A nanobody against an Acinetobacter VapC toxin

The target is a VapC family toxin from a type II toxin-antitoxin system of Acinetobacter. Its site is largely helical, with a nonpolar patch bordered by polar and charged side chains.

Target sequence: MTQSYVFDTNAILYALMKGVHIEKNLHSISVITEMELLSYSKLTLQDEVTLRGILSFFHCVELTQEIKQHAIWFRKNTGLKLPDSIVAATSLFCNCTLITSDKKLLNTPHIQTISFEKLYGI

Starting nanobody: QVQLQESGGGLVQPGGSLRLSCAASGRIDSDDHMSWFRQAPGKEREFVAVALGNSDSTFYADSVQGRFTVSRDDAKNTVYLQMNSLKPEDTAVYYCAIGDQFPFPSALRYWGQGTQVTVSA

In silico complex, binder last:
């Protein structure tokens, strides 16, 4: 009965800020989400250690050929920017609900989405 | 480049209210998050609240949840912090900031100069 989700960048940051329990190896992220979180040039060593700590609980989904094909479709047909198209494609590939607060992603066809507020009762 | 200026700080009695404003000069991406942080004497700068870009979502530190409300007006490039039921422990310099990784001060691109809020009898 335990449901797997795909987290977007803000979902990770929210979970970290609130200390939300994340069951190890249950949930997934796109490789794009990992890249976004770790790529800020001014990120301190301690902040990076913290981010890598929480990221270690997730299955990081690579940009496979199938995900690429889905992402191309999303970018062409929904107006999503490329990073969000890859995140949506990852959610579709995993058959997992995407946790996001982004308005465009919440309204994206062919994937299931849930906002932070609804999932965590805020 | 963006410059941020906070205003609305002051001295208030416990239980009182203040409304902070932070106006940005220059271009802000509507996808950028607008955040409030605070720093009490002798403490590290801590997260208070964020209004997410391209979203209706707002998030708050546990210590202010239910008492503070953050909002943004993208047409005015301004973020607001309505602070109600103020306590002495809310005394700090309040800073606004812009960036994507809202709980990490080091990852935020732009910071204001701060406005003092003092809560005392």
């Amino acid at each position: 009965m335990t449901q797997s989700y795909v987290f977007d960048t803000n979902a990770i940051l929210y979970a970290l800020m609130k200390g939300v329990h994340i069951e190890k190896n249950l949930h997934s992220i796109s490789v794009i989400t990992e890249m976004e979180l770790l790529s800020y040039s001014k990120l301190t060593l301690q902040d990076e250690v913290t981010l890598r700590g929480i990221l270690s609980f997730f299955h990081c989904v690579e940009l496979t050929q199938e995900i690429k094909q889905h992402a191309i479709w999303f970018r062409k047909n929904t107006g999503l920017k490329l990073p969000d198209s890859i995140v949506a494609a990852t959610s579709l590939f995993c058959n997992c609900t995407l946790i996001t607060s982004d308005k465009k992603l919440l309204n994206t066809p062919h994937i299931q989405t849930i906002s932070f507020e609804k999932l965590y009762g805020i | 480049q963006v410059q941020l200026q906070e205003s609305g700080g002051g001295l208030v009695q416990p239980g009182g209210s203040l409304r902070l404003s932070c106006a940005a000069s220059g271009r802000i991406d509507s996808d950028d998050h607008m955040s409030w942080f605070r720093q009490a004497p002798g403490k590290e700068r801590e997260f208070v609240a964020v209004a997410l870009g391209n979203s209706d979502s707002t998030f708050y530190a546990d210590s202010v949840q239910g008492r503070f409300t953050v909002s943004r007006d993208d047409a005015k490039n301004t973020v607001y912090l309505q602070m109600n039921s103020l306590k002495p422990e809310d005394t700090a310099v309040y800073y606004c900031a812009i960036g994507d990784q809202f709980p990490f001060p080091s990852a935020l691109r732009y910071w204001g100069q701060g406005t003092q809020v003092t809560v005392s009898a």

Residues are numbered sequentially along each chain, without antibody numbering. Every structure and outcome here is computed, and none has been confirmed by experiment. Each candidate carries one edit to the parent sequence, the best design up to that point.

The first candidate carries S57G, in CDR2, and by the model's reckoning is a weaker binder than the parent sequence. The binder's Ser57 hydrogen-bonds to the target's Ser101 and Glu117, whereas glycine hardly reaches either. Loss of the hydroxyl is the likely cost.

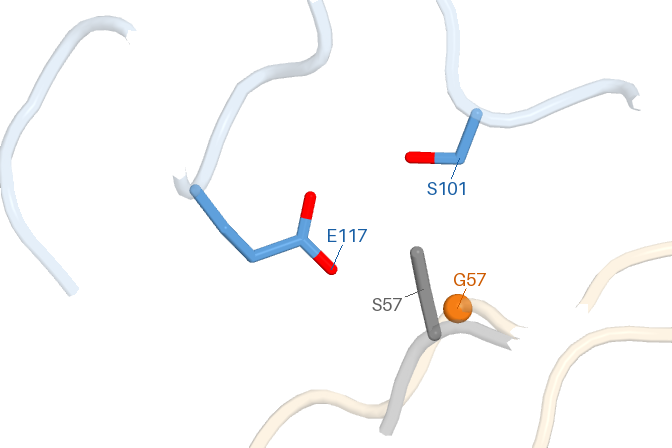
S57G beside target Ser101 and Glu117, with the old side chain gray, the new one orange and target residues blue. The close-ups each come from a single predicted structure, whose polar contacts are dashed; the description keeps to bonds found in a majority of the models.

The candidate bearing Q101F, in CDR3, is predicted to perform like the parent sequence. The binder's Gln101 lies against target Leu13, Leu37 and Tyr40 and hydrogen-bonds to the Leu37 backbone. Phenylalanine gives up that bond and trades Leu13 for Leu43, while Tyr40 exchanges the binder's Asp100 for Ala107 as a partner. Gains and losses appear to cancel.

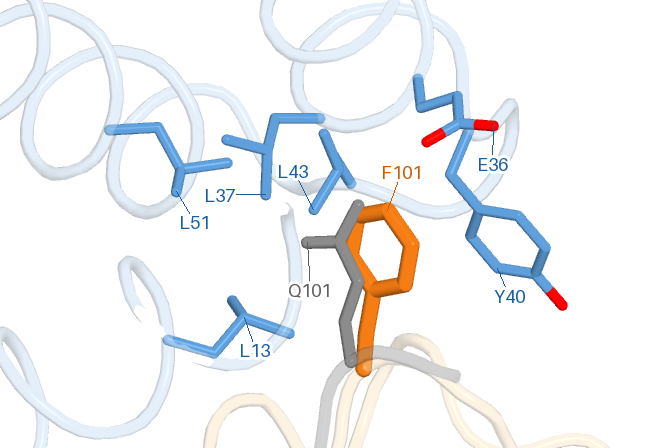
Q101F with target Leu13, Leu37, Tyr40 and Leu43.

With L52G, in CDR2, modelled binding falls far below that of the parent sequence. The binder's Leu52 only grazes target Asn10 and Ser101, yet the glycine variant cannot be placed on the target with confidence. Such light contacts do not explain the result; the leucine may support the shape of its loop.

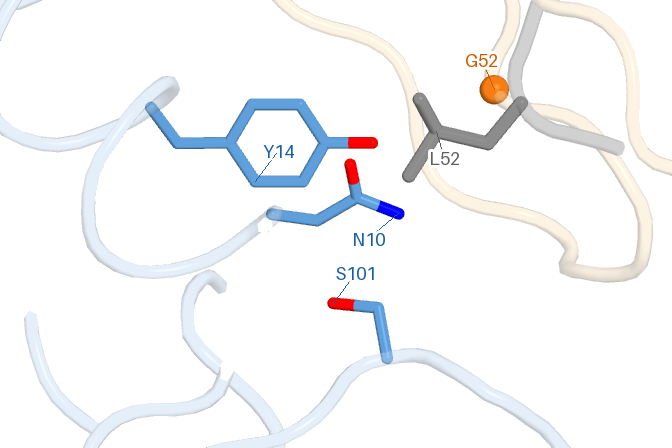
L52G with target Asn10, Tyr14 and Ser101.

Q101M probably leaves the nanobody binding much more tightly. Methionine loses the glutamine's hydrogen bond but keeps its contacts with target Leu13, Leu37 and Tyr40, and also reaches Leu51. A flexible, nonpolar chain seems to suit this leucine-rich pocket better than an amide or a rigid ring. This candidate becomes the parent sequence.

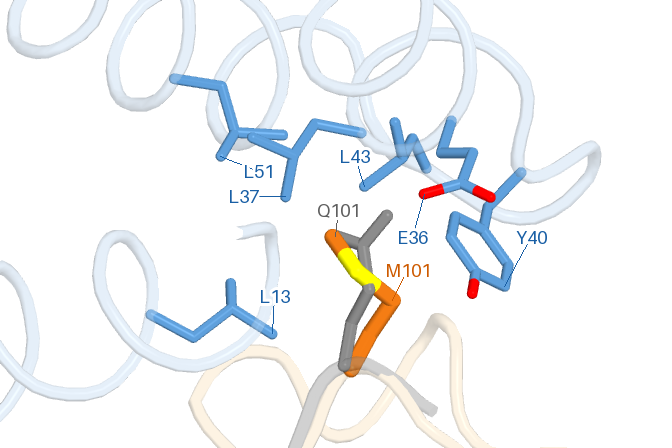
Q101M with target Leu13, Leu37, Tyr40 and Leu51.

By the model's reckoning, the S106Y candidate is a far weaker binder than the new parent sequence. In CDR3, Ser106 hydrogen-bonds to the target's Asp47. Tyrosine instead spreads across target Tyr40, Lys42, Leu43 and Asp47, while the binder's Met101 loses Leu51. The ring may gain its contacts by displacing its neighbours.

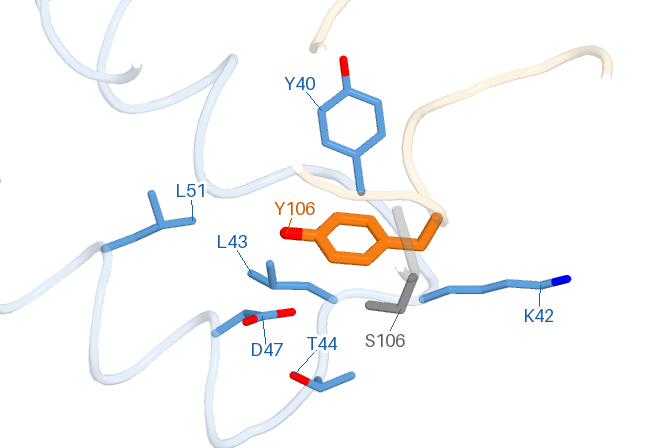
S106Y with target Tyr40, Lys42, Leu43 and Asp47.

The candidate bearing S106K is expected to match the parent sequence. Lysine rests against target Thr44 and forms no salt bridge with Asp47. The serine's hydrogen bond thus looks dispensable, which suggests that tyrosine's difficulty lies in its rigid bulk.

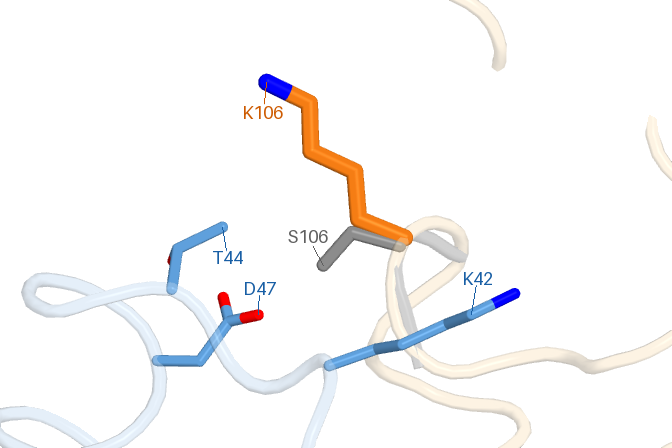
S106K with target Lys42, Thr44 and Asp47.

With S57R, predicted binding is far poorer than that of the parent sequence. Arginine replaces the serine's hydrogen bonds with packing against target Ser101 and Glu117 and a salt bridge to the latter. Meanwhile the binder's His33 and Leu52 lose their packing against target Asn10. Taken with the glycine result, this suggests that a small hydroxyl fits here better than a complementary charge.

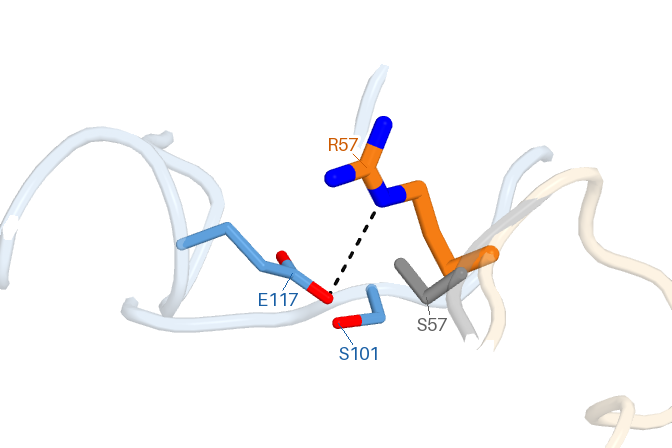
S57R with target Ser101 and Glu117.

M101Y probably leaves the nanobody binding much less tightly. Tyrosine hydrogen-bonds to the backbone of target Glu36 and touches Leu37, Tyr40 and Leu43, but gives up methionine's contacts with Leu13 and Leu51. Like phenylalanine, it also separates the binder's Asp100 from Tyr40. Both rings appear to settle toward one side of the pocket that methionine spans.

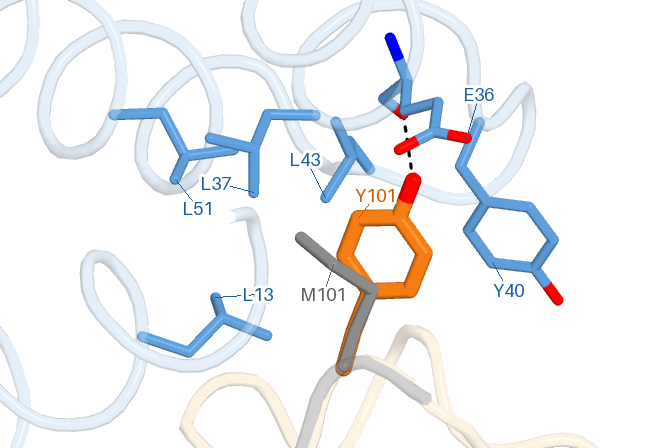
M101Y with target Leu13, Glu36, Leu37, Tyr40, Leu43 and Leu51.

The model rates the F104W candidate a far weaker binder than the parent sequence. In CDR3, Phe104 sits among target Leu16, Asp47, Thr50 and Leu51. Tryptophan adds Leu13 and Leu43 and drops Thr50, while the binder's Met101 loses Leu51. The larger ring may crowd a space shared with the methionine.

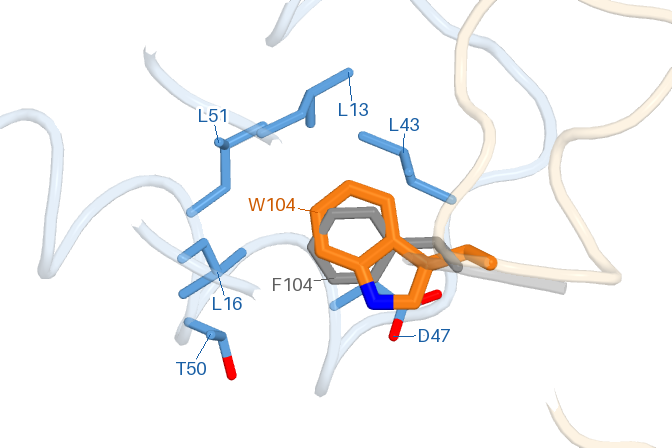
F104W with target Leu13, Leu16, Leu43, Asp47, Thr50 and Leu51.

The candidate bearing F102M, also in CDR3, is predicted to underperform the parent sequence. Phe102 covers target Leu13 and Met17, whereas methionine leaves both and touches Tyr14. A slender chain probably covers this surface less well than a flat ring.

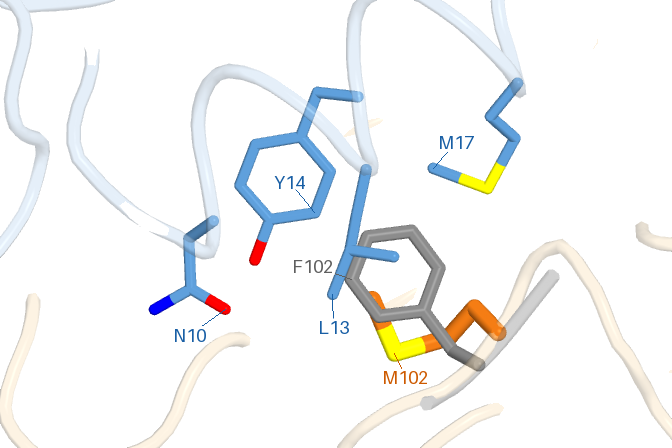
F102M with target Leu13, Tyr14 and Met17.

With D100E, computed binding parallels that of the parent sequence. At this CDR3 position, glutamate lies against target Tyr40 and hydrogen-bonds to it just as aspartate does. The binder's His33 and Leu52 lose their packing against target Asn10 here too, so that change alone is a poor guide to the outcome.

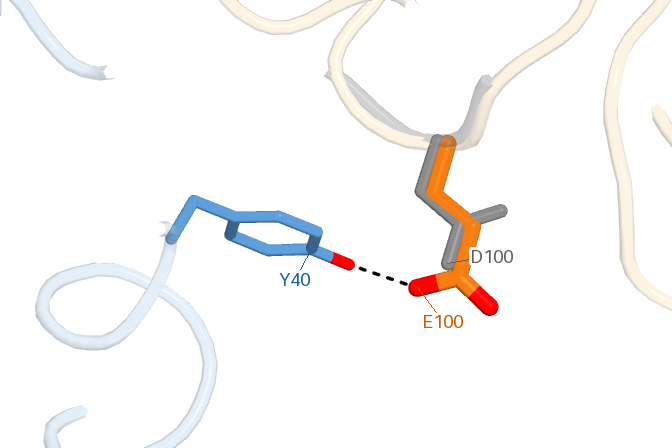
D100E with target Tyr40.

F102P probably leaves the nanobody binding far less tightly. Proline keeps the contact with target Met17 but loses Leu13. It offers little surface in place of the aromatic ring and, beside the binder's Pro103, may also constrain the loop unfavourably.

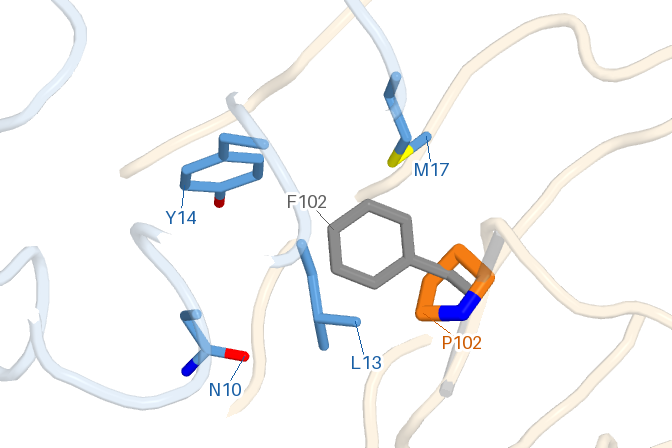
F102P with target Leu13 and Met17.

By the model's reckoning, the D31I candidate is a weaker binder than the parent sequence. In CDR1, Asp31 forms a salt bridge with target Lys81, though it also lies near the like-charged Asp102 of the target. Isoleucine makes no lasting contact. The attraction apparently outweighs the repulsion.

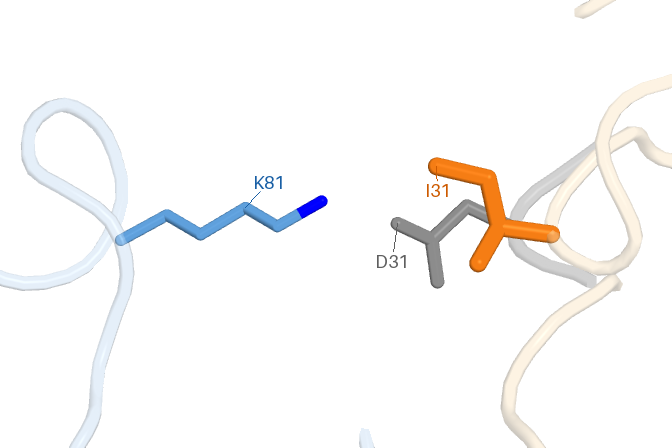
D31I with target Lys81.

The candidate bearing F102W is predicted to outperform the parent sequence. Tryptophan retains phenylalanine's contacts with target Leu13 and Met17, extends to Tyr14 and hydrogen-bonds to Asn10. Where methionine and proline cover less, the indole covers more and offers an NH to a polar neighbour, which plausibly explains the gain. The edit joins Q101M in the parent sequence.

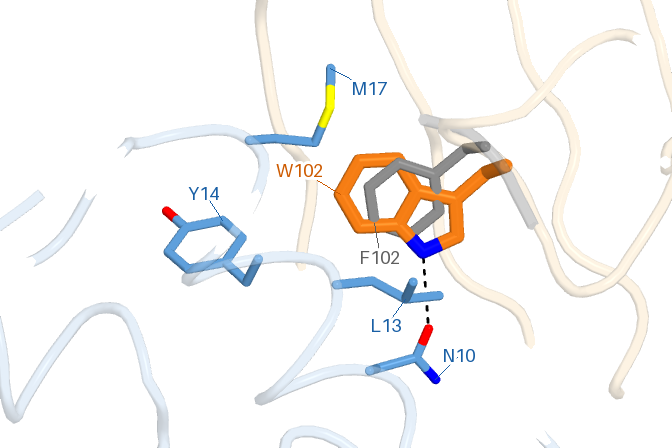
F102W with target Asn10, Leu13, Tyr14 and Met17.

With P103L, in CDR3, modelled binding surpasses that of the parent sequence. Leucine keeps proline's contacts with target Leu13 and Met17 and adds Leu16. Elsewhere the binder's Phe59 gains target Phe116 and Ile122, while its Asp100 loses the hydrogen bond to Tyr40. Fuller coverage of the nonpolar patch is a likely reason, and the edit is kept.

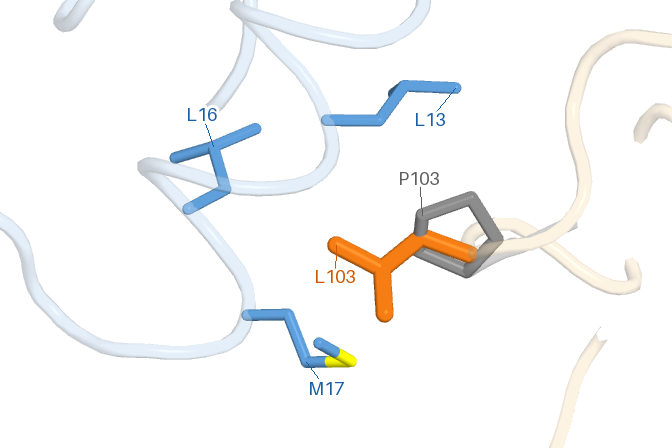
P103L with target Leu13, Leu16 and Met17.

The best design overall combines Q101M, F102W and P103L. Its interface is modelled with confidence, and it is predicted to bind far better than the starting nanobody.

Final sequence: QVQLQESGGGLVQPGGSLRLSCAASGRIDSDDHMSWFRQAPGKEREFVAVALGNSDSTFYADSVQGRFTVSRDDAKNTVYLQMNSLKPEDTAVYYCAIGDMWLFPSALRYWGQGTQVTVSA

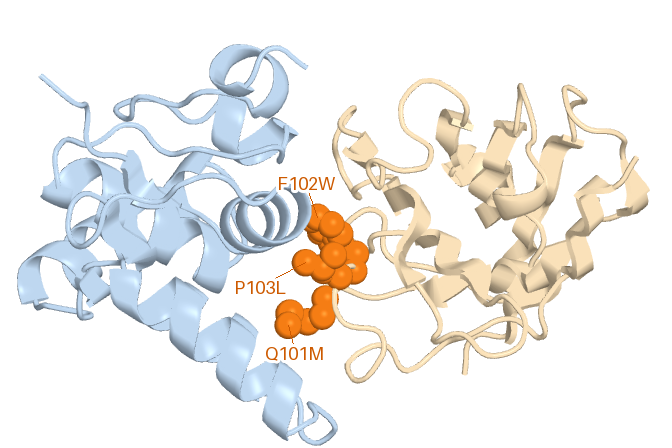
The final complex, with the target pale blue, the binder pale orange and side chains that differ from the start as orange spheres.

For this target, the predictions favor a nonpolar stretch of CDR3 converging on the target's Leu13. Binder position 101 does best with flexible methionine, lying against target Leu37 and Tyr40. Position 102 prefers a broad aromatic that can hydrogen-bond to target Asn10, position 103 a leucine that reaches Leu16, and position 104 phenylalanine beside Leu51.

Around this core, the predictions favor keeping the binder's Leu52, its small polar Ser57 facing target Glu117, and its acidic Asp31 facing Lys81. Binder position 100 tolerates either acid, and 106 serine or lysine. The substitutions to avoid are aromatic rings at 101, tryptophan at 104, tyrosine at 106, methionine or proline at 102, arginine at 57, isoleucine at 31, and glycine at 52 or 57. Added contacts seem to help only when the new side chain fits the space its neighbours leave.